Target, NADH-quinone oxidoreductase subunit E: MKIDTSKVDEVIDSFSGDLSQLIGILQDIQANFNYLPREALVRVSERLEIPLSQVFGVATFFKAFSLTPRGRHQINVCLGTACHVRGGARILEKLERDLSVEAGGTTDDRRFTLESVRCLGCCSLGPVVVIDEDTYGRLNQEKVSKLVEHYE

Starting binder, a minibinder of 89 residues: GEEIFKAIEKFFEEQGDEEGRRTIKQIREKYKKGDEYAEEELFKRILTYLQKHPENYEKIIKILKKEYEKSKSEFIKRMISLLELMLNQ

Modelled complex:
């Protein structure tokens, strides 16, 4: 209803409608819509002739998939043990206040999705925040506030 | 943790699937280095294999159940649940 299912069909057709390619299909759908709309999953189920429960099972298994709309930019705040000790939680709280969103949520204008993650493997640089592909370390509340201003 | 990767690697060896065995070994090395996505990568490879070799669903599930009894890993439990759902296709 709220999405153009012709785009979903284009993705499915690019994989020749092949059941063995379900994960690839879902990856491309998410690339096109920035999440996995329920309507798209229904269409995949119809086109591949498999139960929706199996499509949903795959879609919910992998961390990379999101069933809710996501922001244009993804903010991941490290709350691994070392980063937590160095103030990662305060960085997350600052972002929640500044963006008016709780962790796990997306801003109303769909500019940002804010999440916390466990260890990113760079805790010596803590507090660490990753925005899209960019890693930022040694942050405080003032620095993180200015940082997000650069992501439209 | 690493035991599930070794068990699947052995499965591919027993199937004579050297490409599969090498791929699982590479994923296991990522896991040892702390890659948080290595377990999901393992399962993606299992699913891809089983879509082409559906006759081996029960063998893979049996391996996973054996490893679950040893480790009680929640990740292994989730894999079993999804594979059993797909087996009833």

The site on the target is built around two helical stretches, one carrying Leu22, Ile23 and Gln27, the other running from Ser53 to Phe61. Neighboring loops add Leu19, Ser20, Phe62 and Lys63. The starting binder meets this surface with its third helix, which faces target Ser20, Ile23 and Phe61 to Lys63, and its fifth, which lies along target Gln54 to Phe61.

All structures and binding effects here are computed, and none is measured. Each round mutates the best design so far, called the baseline, and is compared with it.

## Round 1: L82V

L82V gives a predicted loss in binding. Binder Leu82, in helix 5, rests against target Gly57, Val58 and Phe61. Glycine has no side chain, so it leaves room that a leucine can fill. The shorter valine may not reach as far, though the variant cannot be placed reliably enough to confirm this. The starting design remains the baseline.

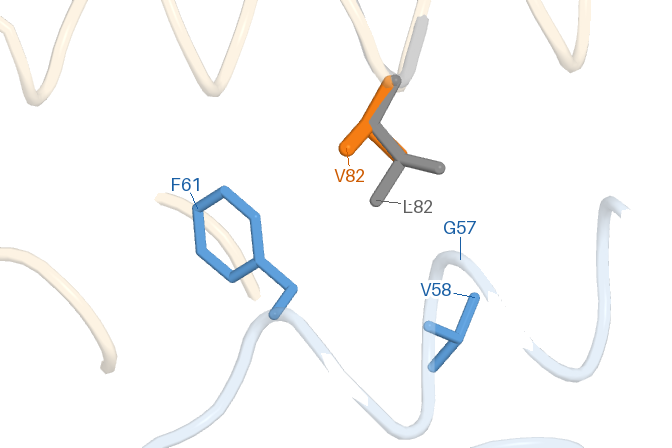
L82V overlaid on the earlier pose near target Gly57, Val58 and Phe61, with the old side chain gray, the new one orange and target residues blue. These views use one predicted model apiece and draw its polar contacts as dashes; a bond that most other predictions lack is treated as absent in the text.

## Round 2: E36Y/M86S

E36Y/M86S leaves predicted binding about the same. Binder Glu36, in a loop, only grazes the target, whereas Tyr36 touches target Lys63 and Val117 and makes a backbone hydrogen bond with Lys63. In helix 5, Met86 brushes target Gln54, while Ser86 meets target Leu19. Binder Leu47 also reaches Leu19, and binder Arg78 moves its hydrogen bond from the target's Phe61 backbone to Thr60. These rearrangements bring no net benefit, and neither mutation is kept.

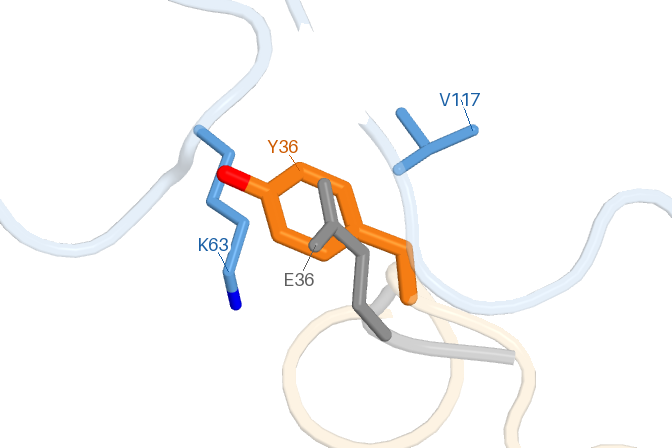
E36Y beside target Lys63 and Val117, with the old binder overlaid on the new pose.

## Round 3: L82D

With L82D, the predicted loss is large. A short, charged side chain replaces the leucine lying on target Gly57, Val58 and Phe61, and no dependable pose emerges. Aspartate probably shares valine's lack of reach and adds the cost of taking a carboxylate out of water onto a nonpolar surface. Leu82 stays.

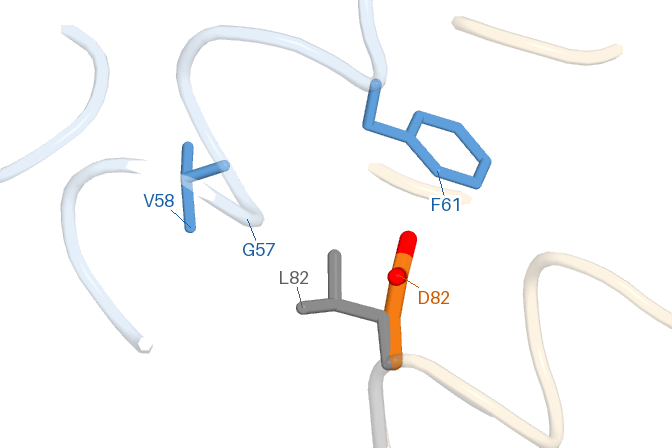
L82D overlaid on the earlier pose, with target Gly57, Val58 and Phe61.

## Round 4: K44M

The K44M variant is predicted to bind more weakly. Binder Lys44, in helix 3, lies against target Ile23 and Phe62. Methionine might seem well suited to those nonpolar neighbors, but lysine already offers them a hydrocarbon stem. Its charged tip may matter too, although the variant's uncertain placement leaves the cause open. The baseline is unchanged.

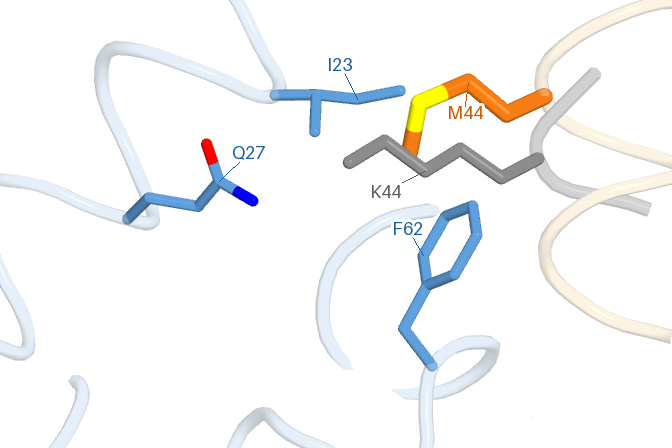
K44M near target Ile23, Gln27 and Phe62.

## Round 5: E36N/R78Q

For E36N/R78Q, the predicted effect is negative. Binder Glu36 has only glancing contacts to lose, while Arg78, in helix 5, leans on target Phe61 and hydrogen-bonds to its backbone. That makes position 78 a tempting explanation, but the mutations come together and the resulting pose is unreliable, so neither can be singled out. Both are dropped.

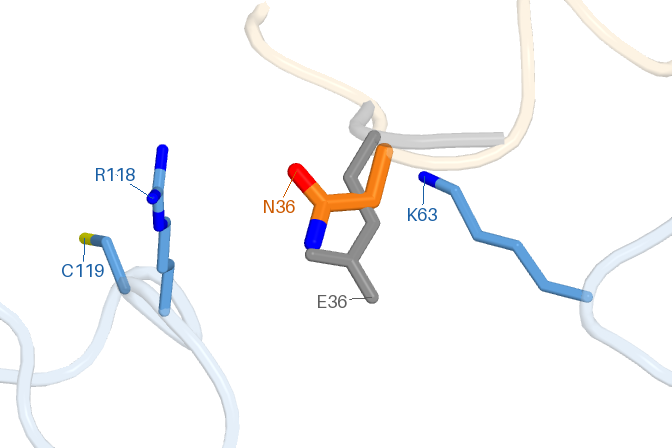
E36N overlaid on the earlier pose, near target Lys63, Arg118 and Cys119.

## Round 6: E40L

E40L brings a predicted loss. Binder Glu40, in helix 3, touches target Phe62 and Lys63 and hydrogen-bonds to the Lys63 backbone. A leucine side chain cannot make that bond, which plausibly accounts for the result, though the model does not settle on a trustworthy arrangement. Glu40 remains in the baseline.

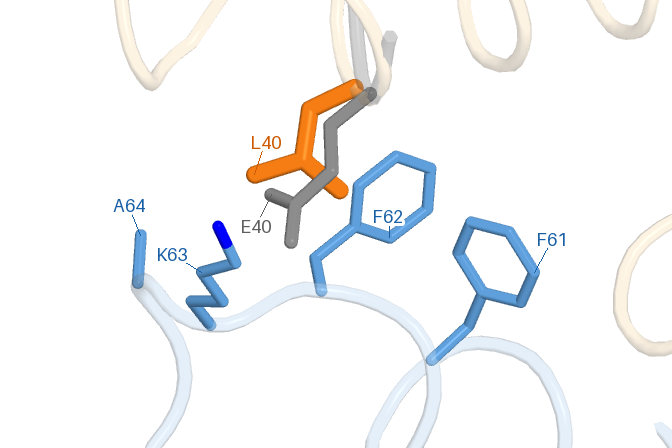
E40L overlaid on the earlier pose, beside target Phe61 to Ala64.

## Round 7: F43M

F43M produces a predicted gain. Binder Phe43, in helix 3, touches target Phe61, whereas Met43 reaches both Phe61 and Phe62. Binder Met86 also gains contact with target Val58. Methionine is flexible and its sulfur interacts well with aromatic rings, so it may fit this pair more easily in this design. The F43M variant becomes the baseline.

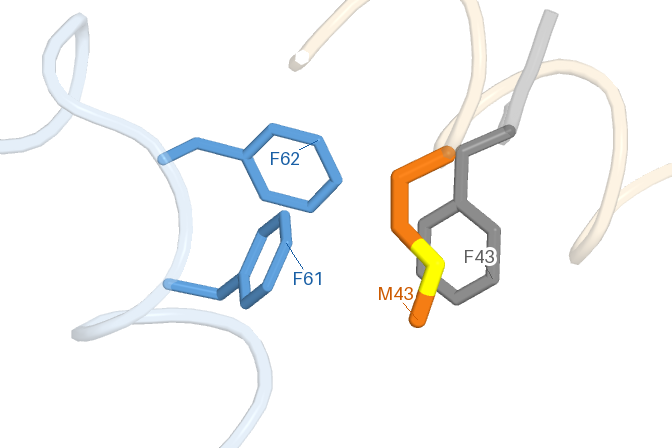
F43M beside target Phe61 and Phe62.

## Round 8: K33V/E40M

K33V/E40M is predicted to bind much more weakly. Binder position 33, in helix 2, has no lasting contact with the target before or after. Met40 still touches target Phe62 but loses both the contact and the hydrogen bond with target Lys63. The binder shifts: its Lys44 and Leu47 leave Phe62, while its Glu36 and Met86 pick up target Lys63 and Leu19, respectively.

The missing hydrogen bond echoes E40L and suggests that it helps hold helix 3 in place, though K33V could contribute to the loss. The pair is discarded.

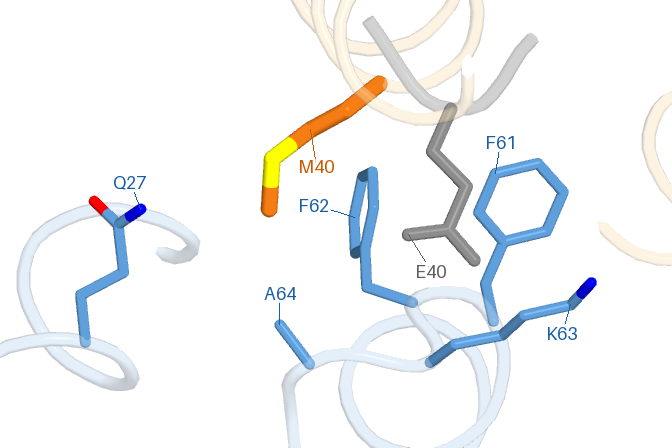
E40M with target Gln27 and Phe61 to Ala64.

## Round 9: Q51L

The predicted effect of Q51L is positive. Binder Gln51, in helix 3, meets only target Ser20, while Leu51 also nestles against target Leu19 and Leu22. Nearby, binder Leu47 trades target Phe62 for Val58. Replacing a polar amide with a hydrocarbon likely lets the binder cover more nonpolar surface at this end of the site. Q51L joins F43M in the baseline.

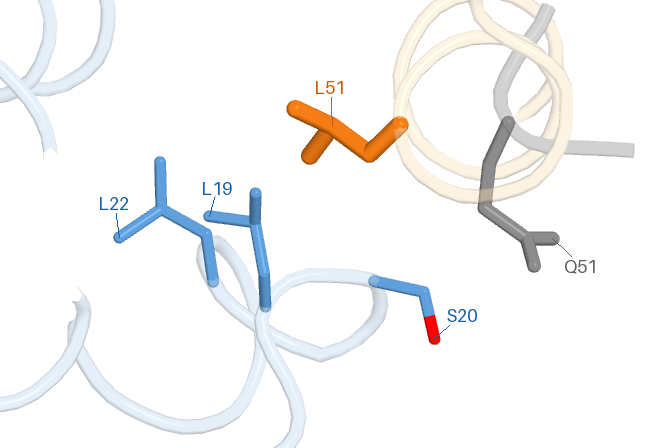
Q51L with target Leu19, Ser20 and Leu22.

## Round 10: L85V

L85V makes no appreciable difference to predicted binding. At binder position 85, in helix 5, both residues touch target Gln54 and share a backbone hydrogen bond with it. The substitution that hurts at position 82 is tolerated here, perhaps because these contacts depend little on side-chain length. The baseline keeps Leu85.

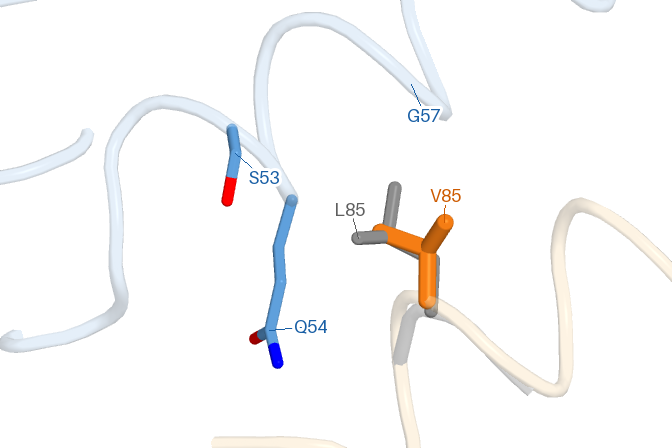
L85V near target Ser53, Gln54 and Gly57.

## Round 11: N88Y

For N88Y, the predicted effect is neutral. Binder Asn88, in the terminal loop, just skims target Gln54, and Tyr88 finds no persistent partner. A large ring presumably adds little when it has no surface to lie on. The mutation is not carried forward.

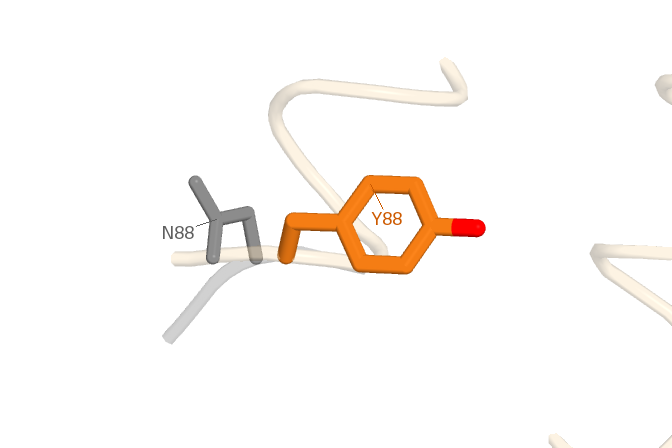
N88Y, with no target residue close enough to be drawn.

## Round 12: E40H/L82V

A large predicted loss follows E40H/L82V. The pair alters both the binder's hydrogen-bonding partner for target Lys63 and its leucine over target Gly57, Val58 and Phe61, and the complex cannot be modelled with confidence. L82V is already unfavorable alone in the starting design. Histidine may add to the damage by removing the carboxylate, but its share is not isolated. The baseline stands.

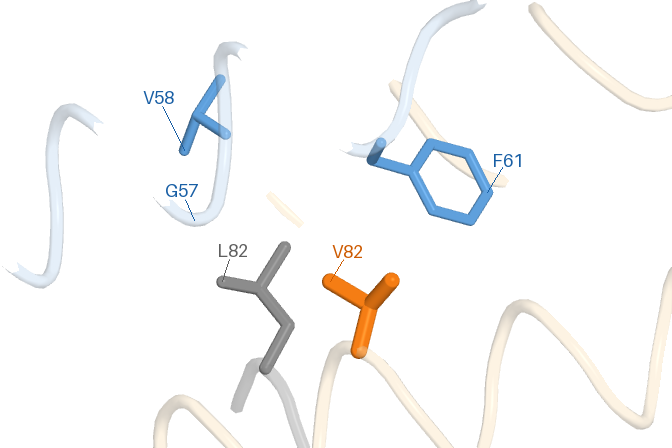
L82V with target Gly57, Val58 and Phe61.

## Round 13: E36K/R78N

Predicted binding holds steady with E36K/R78N. Binder position 36 goes from a faint contact with target Cys119 to no regular contact. Asn78 still touches target Phe61 but lacks arginine's hydrogen bond to its backbone. That bond therefore appears dispensable here, a reason for caution in blaming it for round 5. Neither mutation is adopted.

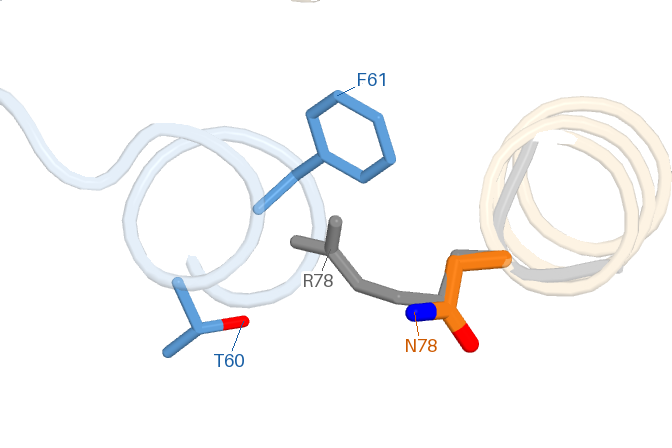
R78N near target Thr60 and Phe61.

## Round 14: L85F

L85F yields neither a predicted gain nor a loss. Binder Phe85 rests on target Ser53, giving up leucine's contact and backbone hydrogen bond with target Gln54. Elsewhere, binder Lys44 hydrogen-bonds to target Gln27 and binder Leu47 regains target Phe62, but binder Leu82 loses target Val58. These changes may offset one another. Leu85 stays, although the position accepts both a smaller and a larger nonpolar residue.

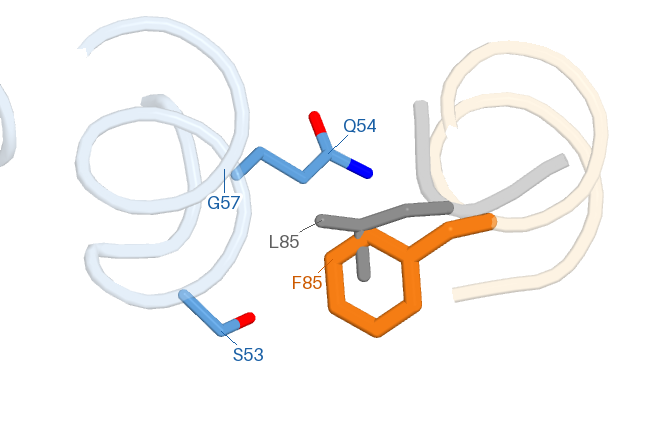
L85F near target Ser53, Gln54 and Gly57.

## Round 15: E36L/M43F

E36L/M43F is predicted to bind about as tightly as the baseline. Binder Leu36 reaches target Val117, Cys119 and Val130, where glutamate only grazes Cys119. The restored Phe43 now touches both target Phe61 and Phe62, as Met43 does, and binder Lys44 gains a hydrogen bond to target Gln27.

Leu36 might compensate for the loss of methionine, or phenylalanine might serve equally well once it reaches both rings. The pair cannot distinguish these possibilities, and the baseline retains Glu36 and Met43.

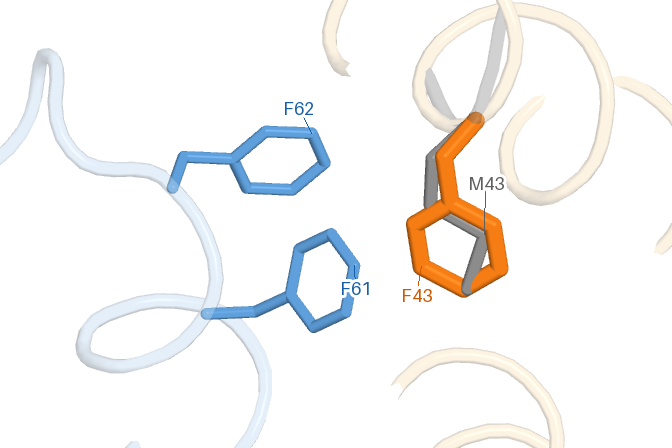
M43F beside target Phe61 and Phe62, with the old binder overlaid on the new pose.

## Round 16: D17S/E40D

The D17S/E40D variant is predicted to bind more tightly. Binder position 17 lies in a loop and makes no sustained target contact as either residue. Asp40 keeps the contact with target Phe62 and the hydrogen bond to the target's Lys63 backbone, but no longer otherwise presses against Lys63. Binder Glu36 gains a backbone hydrogen bond with that same lysine.

Unlike leucine, methionine and histidine, aspartate preserves the carboxylate, and its shorter reach may draw the neighboring loop closer. An indirect contribution from D17S cannot be excluded. Both mutations enter the baseline.

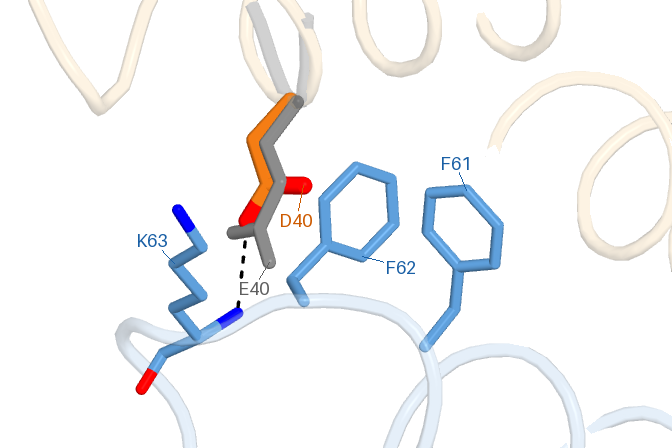
E40D with target Phe61, Phe62 and Lys63, the old binder overlaid on the new pose.

## Round 17: K44R

With K44R, predicted binding is essentially unchanged. Binder Arg44 lies against target Ile23 and Phe62 just as lysine does. Taken with the loss for methionine, this suggests that the position suits a long side chain with a positive, hydrogen-bonding tip. Lys44 is retained.

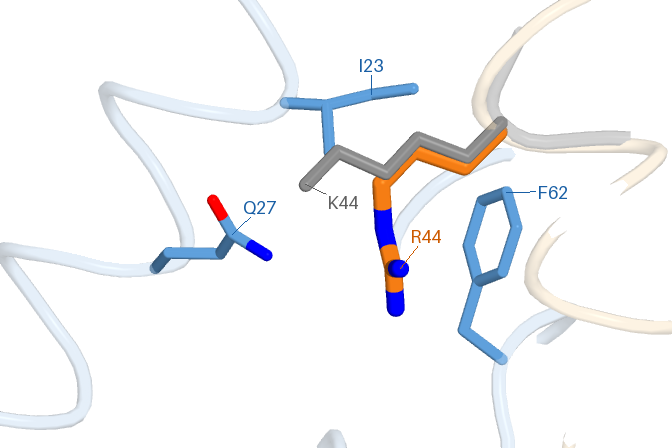
K44R near target Ile23, Gln27 and Phe62.

## Round 18: E36R

E36R results in a predicted loss. Binder Arg36 preserves the backbone hydrogen bond with target Lys63. Binder Tyr37 gains contact with target Ala64, binder Asp40 touches Lys63, and binder Glu39 forms a salt bridge with it. These added contacts do not explain the weaker prediction, and they show that a busier interface need not be a better one. The mutation is set aside.

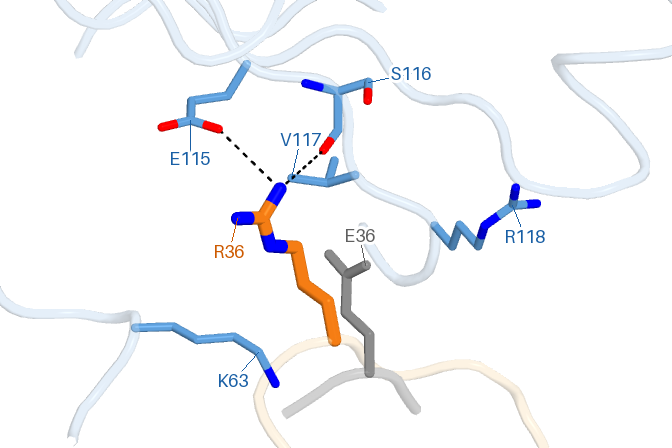
E36R with target Lys63 and Glu115 to Arg118.

## The resulting design

The best design is the baseline from round 16, carrying D17S/E40D/F43M/Q51L. It is predicted to bind much more tightly than the starting binder, and its interface is modelled with confidence.

Final sequence: GEEIFKAIEKFFEEQGSEEGRRTIKQIREKYKKGDEYAEDELMKRILTYLLKHPENYEKIIKILKKEYEKSKSEFIKRMISLLELMLNQ

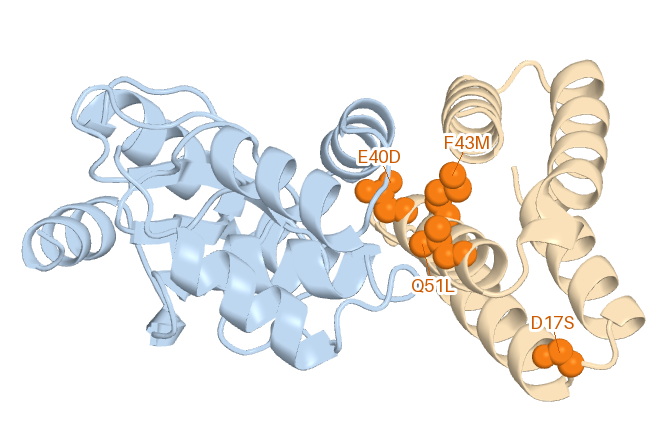
The whole final complex, with the target pale blue, the binder pale orange and the side chains that differ from the start as orange spheres.

## What this target wants

The predictions favor nonpolar coverage of the surface running from target Leu19 to Phe62. Binder Leu82 sits over target Gly57, Val58 and Phe61, with binder Phe75, Arg78 and Met79 also surrounding Phe61. Binder position 43 does well reaching both target Phe61 and Phe62, with methionine the best-supported choice. Binder Leu47 covers target Ile23 and Val58, and leucine at binder position 51 extends the coverage to target Leu19.

Beside this surface, the predictions favor a carboxylate at binder position 40 that hydrogen-bonds to the target's Lys63 backbone. Aspartate does best, though it is tested only alongside D17S. Binder position 44 suits lysine or arginine lying across target Ile23 and Phe62. Binder positions 85 and 88 tolerate the substitutions tried without a predicted gain.

The changes to avoid, by these predictions, are a shorter or acidic residue at binder position 82, loss of the carboxylate at 40, methionine at 44 and arginine at 36. Extra contacts from position 36 to the patch around target Val117 bring no net predicted benefit in the combinations tried.